Engineer: A phenylalanine follows two aspartates in a loop near the end of our target, an acylphosphatase from a Poribacteria bacterium. The target sequence is: MVVAFDVRVSGRVQGVGYRYYARACADTAGVAGYVRNVPNGMVEAVIVGSAEACDEMLRALRKGPLGGRVDDVTAHRLSPPPRYDDFRVTY

The binder is a nanobody, numbered sequentially rather than by an antibody scheme. It starts as: QVQLVESGGGLVQAEGSLRLSCLVSGDTSSAIAMGWYRQAPGKQREFVARIFRSGSTYYADSVRGRFTISKDNSKKTLYLQMGSLQPEDTAVYYCRLNGYSIYWGQGTQVTVSS

Predicted starting complex, target first:
Amino acid sequence: MVVAFDVRVSGRVQGVGYRYYARACADTAGVAGYVRNVPNGMVEAVIVGSAEACDEMLRALRKGPLGGRVDDVTAHRLSPPPRYDDFRVTY
Amino acid sequence: QVQLVESGGGLVQAEGSLRLSCLVSGDTSSAIAMGWYRQAPGKQREFVARIFRSGSTYYADSVRGRFTISKDNSKKTLYLQMGSLQPEDTAVYYCRLNGYSIYWGQGTQVTVSS
């Protein structure tokens, strides 16, 4: 079953390579969607894939890159799941 | 559902080339990505390469520049072209499809001799 989540990440997560970290993790887990910085200092992502792949991705997003600090990750299920053909860094 | 059948494995000399195929059957309309993984004896299965529906490709660092993933939608076949093979590439290679579920093939053995 394909599932999707709207994910928000707070902490020291902009300007620390978080979006490129997220792209690498999405490539490994095999999820589609996007990641972007938002004006309030958070990172926003949409992730789409199997439940197993999304769980792997969420664990990676909670860890974050070595140069950052993840304070909180919230995820809300999207229904119906949007369709994406790959995972992209957007602006 | 979805079935994946790998072929093209075998014994090859170092610096040689080999092309793996993965024939896909069943309903793939939910597929987001397909890829190759490998597992050497006594090691964890590791990511090798992935191709998304868009055609975007990604490679593990250990194979970048030597391996090429591709697909032929008309033949429902995923390929892995492996070049400049080394003994450390010896492993069982698995095809994987990410869709409604994760589907794995049975694997094909690749053995690279020095």

Analyst: Every structure and outcome here is a computed prediction, with no laboratory measurement behind it.

Engineer: The first design swaps Phe52Trp and Tyr58Arg in the binder's CDR2. The start has no reliable placement, so their old contacts are unknown. Would the pair be predicted to hold the target more firmly?

Analyst: Yes, far more firmly, and this becomes the baseline. Trp52 lies against target Ala26, Gly30, Val31, Ala32, Asp86 and Phe87. Arg58 forms a salt bridge with target Asp27, despite the like-charged Arg23 nearby. A broad ring and a charge pair plausibly anchor the binder, though this design cannot divide the credit.

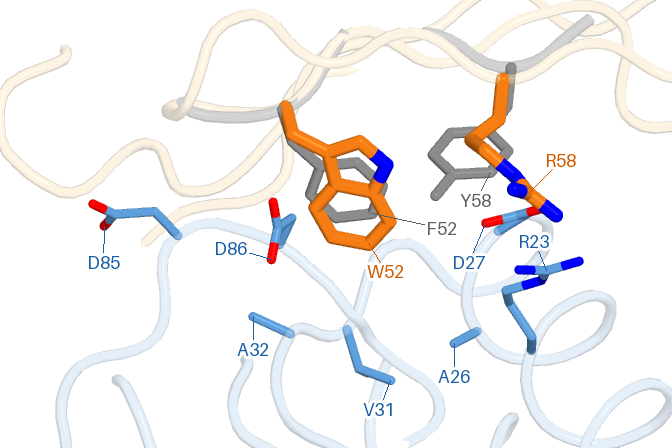
Phe52Trp and Tyr58Arg near target Ala26, Asp27 and Val31, with old side chains gray, new ones orange and target residues blue. Dashes in these pictures mark polar contacts in a single prediction; the discussion ignores those that don't recur across predictions.

Engineer: Does Trp52His, replacing the ring on that largely nonpolar patch, weaken predicted binding?

Analyst: Yes, and the binder no longer has a convincing placement. Histidine is smaller and more polar, so it probably covers the patch poorly. Trp52 stays.

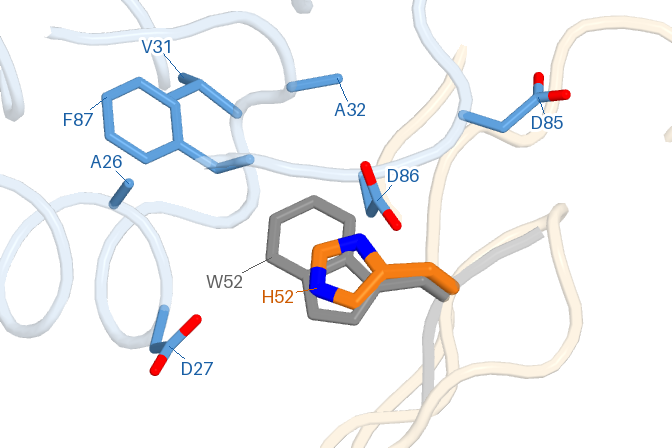
Trp52His beside target Val31, Ala32 and Phe87.

Engineer: Next come Ile32Met in CDR1 and Ser54Gly in CDR2. Ile32 touches target Val2 and Val48, while Ser54 hydrogen-bonds with target Asp85 and Asp86. Does the target get a stronger predicted partner?

Analyst: No, a weaker one. Met32 keeps both valines and adds target Gly49, but Gly54 makes no lasting contact, and Trp52 loses target Phe87. The missing serine bonds are a plausible cause, though neither swap is isolated.

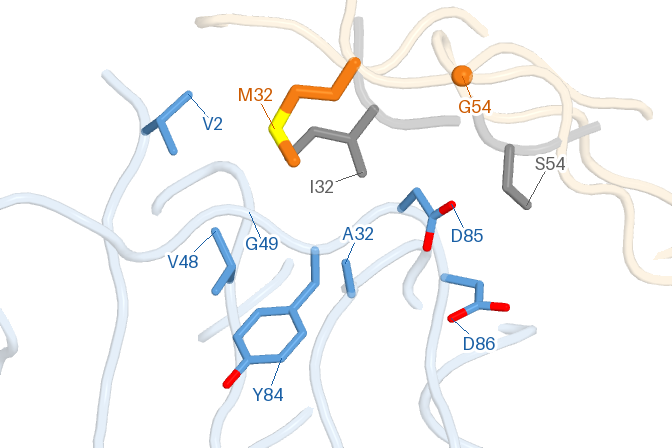
Ile32Met and Ser54Gly with target Val2, Val48, Asp85 and Asp86.

Engineer: What affinity change is expected from Arg58Tyr with Tyr100Arg? Arg58 pairs with target Asp27, and Tyr100, in CDR3, rests on target Met1 and bonds to its backbone.

Analyst: A predicted decrease. Tyr58 touches target Ala24 and Asp27 without a salt bridge, and Arg100 keeps only the backbone bond. Either change could contribute.

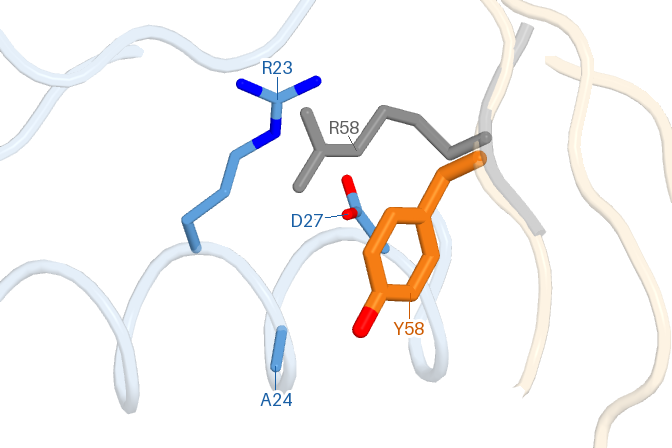
Arg58Tyr beside target Arg23, Ala24 and Asp27.

Engineer: With only Arg58Phe, replacing that partner of target Asp27, would the modelled hold be firmer?

Analyst: No, less firm. Like tyrosine, phenylalanine touches target Ala24 and Asp27 but carries no charge. The salt bridge seems to outweigh any repulsion from target Arg23, so Arg58 stays.

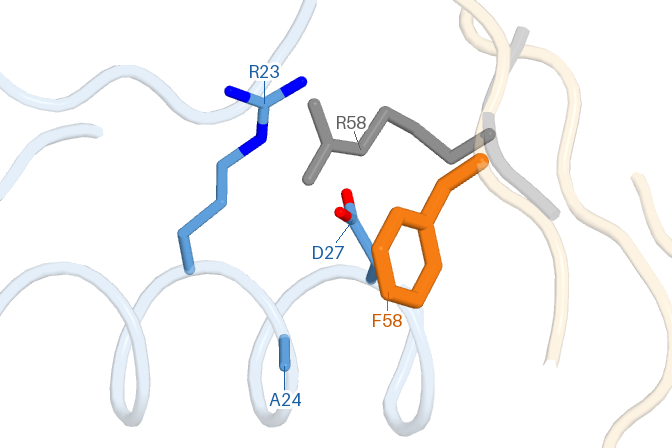
Arg58Phe beside target Arg23, Ala24 and Asp27.

Engineer: Tyr100Gly removes the ring resting on target Met1. Is the binder predicted to be weaker?

Analyst: No, much stronger, and this is the new baseline. Gly100 keeps the backbone bond to Met1, and neighboring Gly99 gains one to target Ser50. Shedding bulk or gaining flexibility probably lets CDR3 settle against the target's backbone.

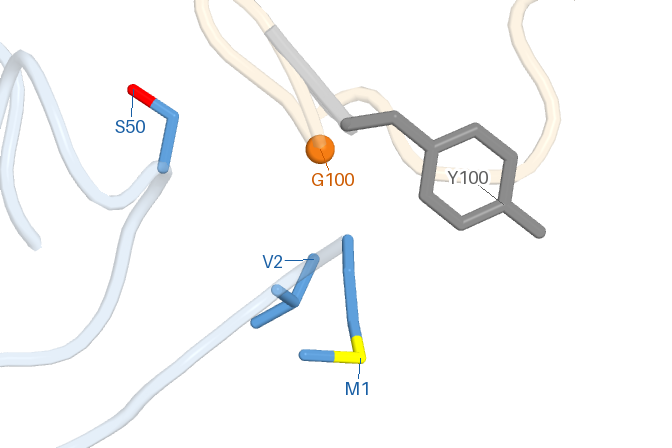
Tyr100Gly with target Met1, Val2 and Ser50.

Engineer: Now Ile32Val with Ile102Lys. Ile32 touches target Val2 and Val48, and Ile102, in CDR3, touches target Glu52 and Ala53. Is this a stronger partner in the predictions?

Analyst: No, a much weaker one, with no dependable placement. Lysine might seem suited to a neighboring glutamate, but both swaps reduce branched nonpolar surface. That may be the cost, and their shares are unknown.

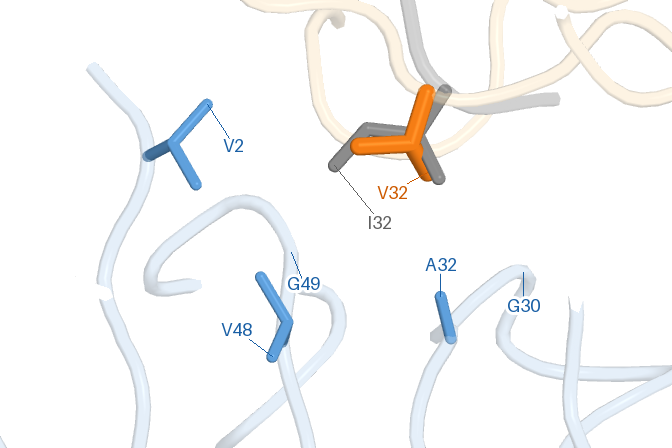
Ile32Val near target Val2 and Val48.

Engineer: What is the expected affinity change for Ile32Asn alone, at the position touching those two target valines?

Analyst: A large predicted decrease. Asn32 bonds to the backbone of target Val48 but gives up the nonpolar contacts, and Arg53 loses contacts with target Arg83 and Tyr84. A hydrogen bond apparently cannot replace isoleucine's fit here.

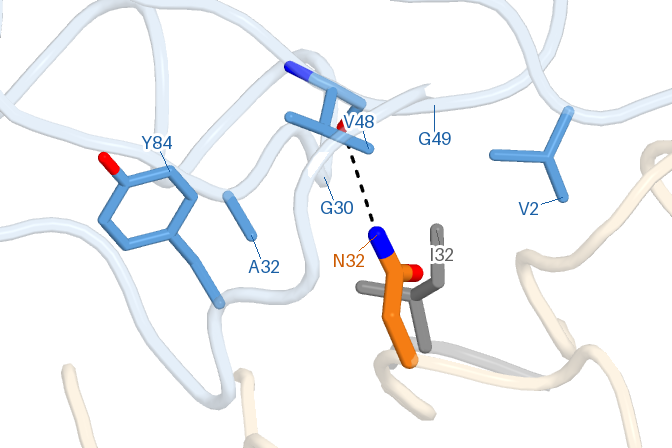
Ile32Asn near target Val2, Val48 and Tyr84.

Engineer: In this baseline, Trp52 touches target Asp27, Asp85, Asp86 and Phe87. Arg53 lies along target Arg83, bonds to Tyr84's backbone and forms a salt bridge with Asp85. Would Trp52Val with Arg53Trp tighten the predicted hold?

Analyst: No, it is far looser, and the placement becomes uncertain. Shifting the tryptophan along by one position leaves a small side chain at 52 and no charge at 53, and both could hurt.

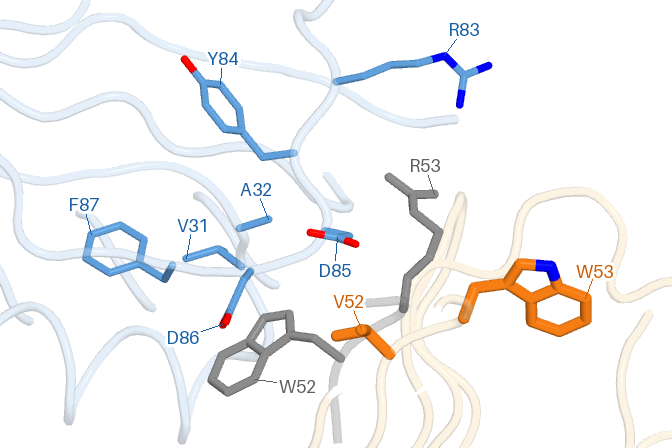
Trp52Val and Arg53Trp beside target Arg83, Asp85 and Phe87.

Engineer: Ala33, in CDR1, only grazes target Gly30. Does Ala33Leu weaken modelled binding?

Analyst: Yes, greatly. Leu33 makes fuller contact with Gly30, and Arg50 gains contact with target Asp27. However, Ile32 loses target Val2, while framework residues Tyr37 and Phe47 lose their links to target Thr28 and Asp27, respectively. The extra bulk probably pushes the surfaces out of alignment.

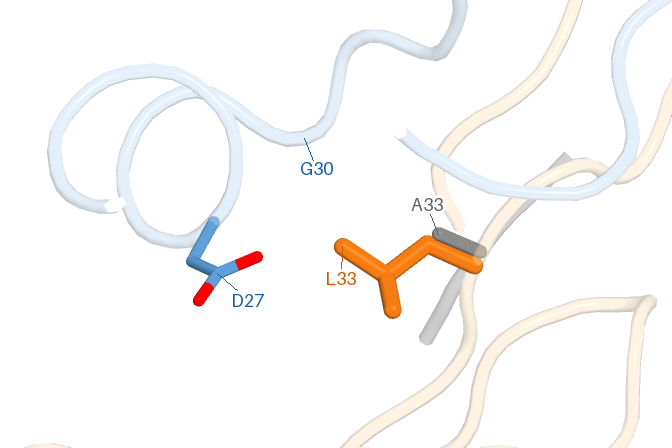
Ala33Leu near target Asp27 and Gly30.

Engineer: Arg96, in CDR3, bonds to the backbone of target Ala29 and pairs with target Glu56. Does Arg96Asp make a stronger predicted partner?

Analyst: No, a weaker one. Asp96 has no persistent contact, and Asn98 trades its bond to target Ala29 for one to Ser50. A short, negative side chain presumably cannot reach Ala29 or complement Glu56.

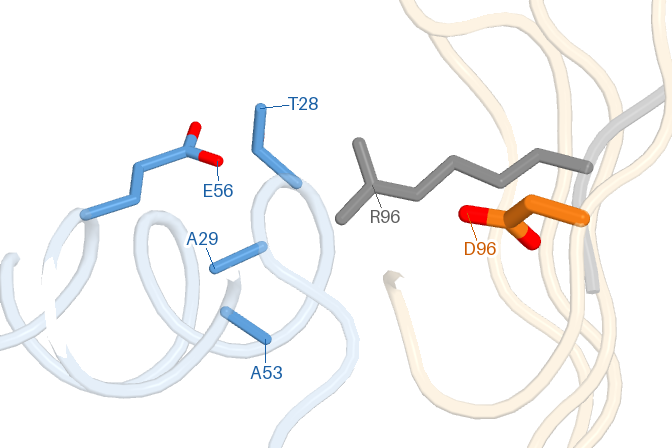
Arg96Asp with target Ala29 and Glu56.

Engineer: Trp52Phe with Arg53Ser changes the ring against target Phe87 and the salt-bridge partner of target Asp85. What is expected for affinity?

Analyst: A large predicted drop. Phe52 retains only target Asp85 and Asp86, Ser53 just brushes Asp85, and Ser54 loses Asp86. The shorter pair seems unable to engage this loop fully.

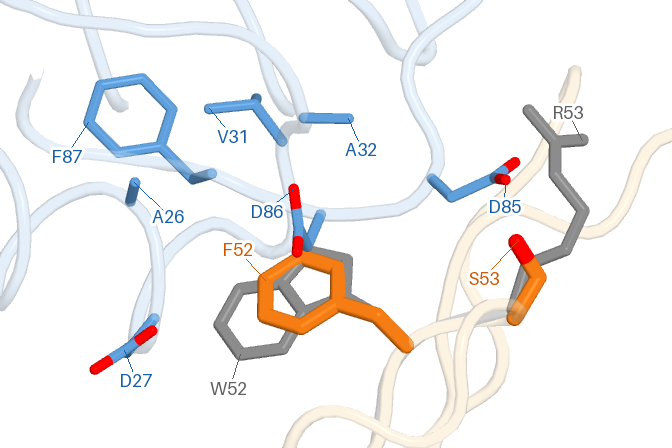
Trp52Phe and Arg53Ser beside target Asp85, Asp86 and Phe87.

Engineer: Asn98, in CDR3, touches target Gly30 and bonds to the backbones of Ala29 and Gly30. Would Asn98Asp give a firmer computed hold?

Analyst: Yes, firmer, and it becomes the baseline. Asp98 only skims those residues. Arg50 gains contact with target Asp27 but loses its bond to Thr28, and Arg96 loses its salt bridge with target Glu56. These contacts do not explain the gain.

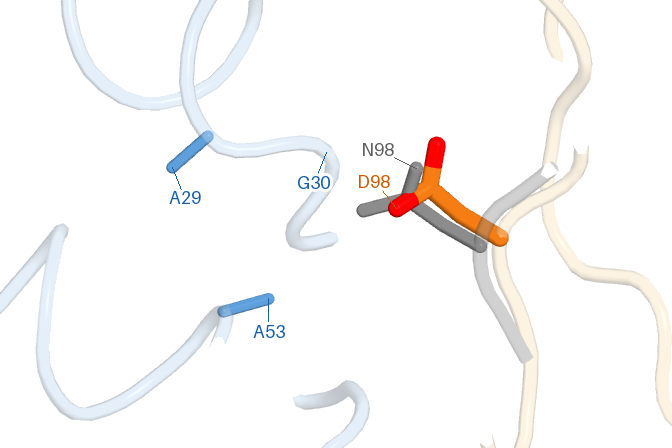
Asn98Asp near target Ala29 and Gly30.

Engineer: Arg50, in CDR2, lies against target Asp27 and Gly30 and bonds to Asp27's backbone. Does Arg50Ala weaken predicted binding?

Analyst: Yes, greatly. Ala50 hardly reaches Asp27, and although Ile32, Ala33 and Tyr37 gain contacts, Gly99 loses its bond to target Ser50. The long arginine probably helps set the angle at which the binder sits.

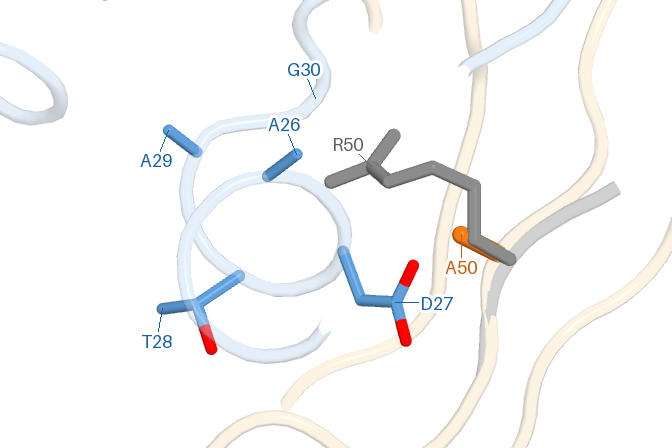
Arg50Ala beside target Asp27, Thr28 and Gly30.

Engineer: Gly100 meets target Met1 through a backbone bond alone. Does Gly100Phe offer a stronger modelled partner?

Analyst: No, a weaker one. The ring adds contact with target Met1 and Val2, but Gly99's bond to target Ser50 disappears and Arg50 loses target Gly30. As with tyrosine, bulk here seems to keep CDR3 from settling.

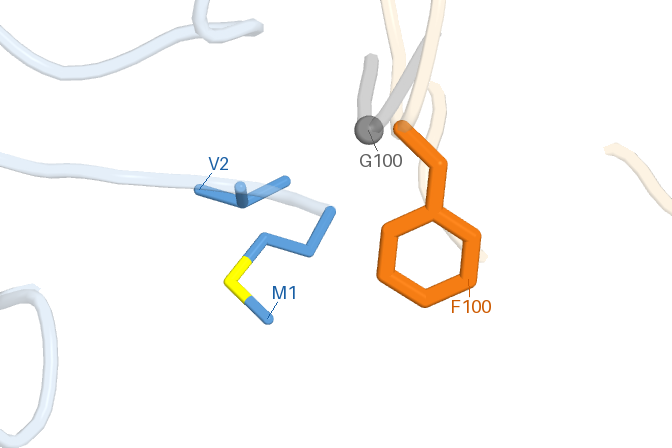
Gly100Phe beside target Met1 and Val2.

Engineer: Arg58 touches target Arg23 and pairs with Asp27, while Gly100 bonds to target Met1. What affinity change is expected from Arg58Tyr with Gly100Tyr?

Analyst: A large predicted decrease. Tyr100 keeps the Met1 bond and Trp52 gains a hydrogen bond to Asp27, but Arg58's salt bridge and Gly99's bond to target Ser50 both go. That fits the earlier results at each position.

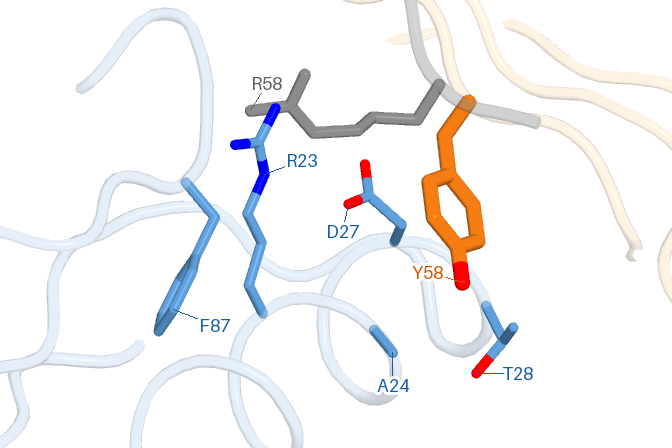
Arg58Tyr near target Arg23, Ala24 and Asp27.

Engineer: Gly99, in CDR3, makes that backbone bond to target Ser50. Would Gly99Glu firm up the predicted hold?

Analyst: No, it is about as firm as before, so the baseline keeps glycine. Glu99 preserves the bond, though Arg50 loses target Gly30. The new side chain makes no target contact, which may explain the tolerance.

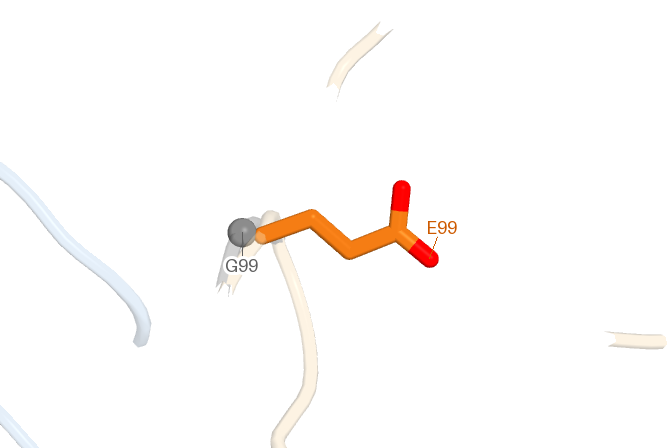
Gly99Glu, with no target residue close enough to be drawn.

Engineer: Asp98 skims target Ala29 and Gly30, and Ile102 rests on target Glu52. Does Asp98Asn with Ile102Ser weaken predicted binding?

Analyst: Yes, greatly. Asn98 regains its bond to Ala29, and Arg96's salt bridge returns, but Ser102 only grazes target Ser50 and Glu52, and Arg53 loses a backbone bond to target Asp85. Asparagine already fares worse than aspartate at 98, and losing isoleucine's bulk probably adds to that.

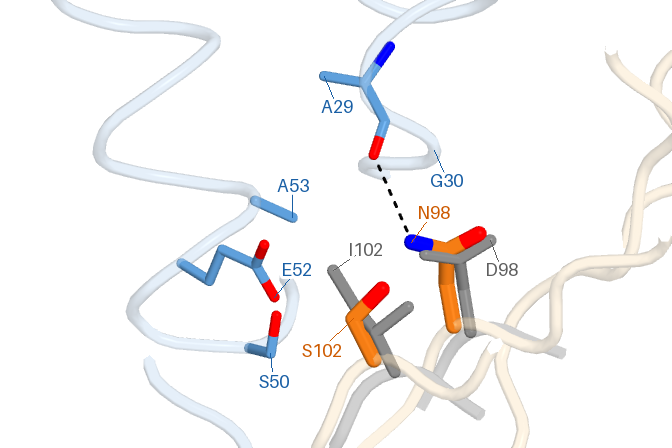
Asp98Asn and Ile102Ser with target Ala29, Gly30 and Glu52.

Engineer: Which design is best overall?

Analyst: The one carrying Phe52Trp, Tyr58Arg, Asn98Asp and Tyr100Gly. It has a confidently modelled interface and is predicted to bind far better than the start. Its sequence is: QVQLVESGGGLVQAEGSLRLSCLVSGDTSSAIAMGWYRQAPGKQREFVARIWRSGSTRYADSVRGRFTISKDNSKKTLYLQMGSLQPEDTAVYYCRLDGGSIYWGQGTQVTVSS

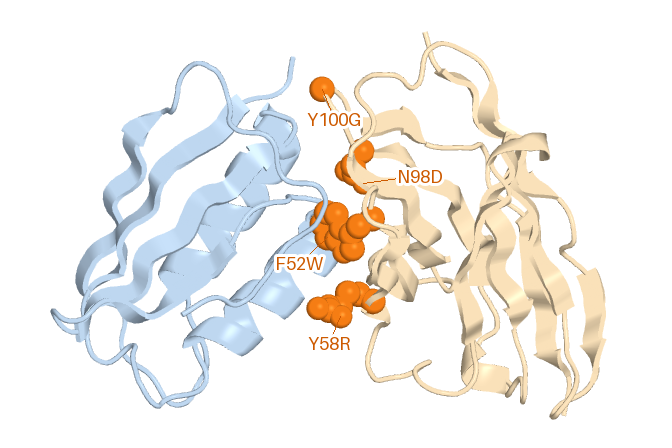
The final complex, with the target pale blue, the binder pale orange and side chains that differ from the start as orange spheres.

Engineer: What does this target want from a binder?

Analyst: The predictions favor an interface led by CDR2: tryptophan at 52 over target Gly30, Val31, Ala32 and Phe87, with arginines at 50 and 58 addressing target Asp27. Arg53 and Ser54 supply charge and hydrogen bonds to target Asp85 and Asp86, though neither is swapped alone. Framework Tyr37 and Phe47 support the contact around target Thr28.

In CDR1, they favor nonpolar isoleucine at 32 against target Val48 and a small residue at 33. In CDR3, they favor arginine at 96, aspartate at 98 for unclear reasons, and glycine at 100, allowing backbone bonds to target Met1 and Ser50. Isoleucine at 102 looks worth keeping on the evidence of paired swaps, while 99 tolerates glutamate.

The predictions disfavor shrinking 50 or 52, putting asparagine at 32, removing the positive charge at 58 or 96, and adding bulk at 33 or 100, where a local contact comes at the expense of others.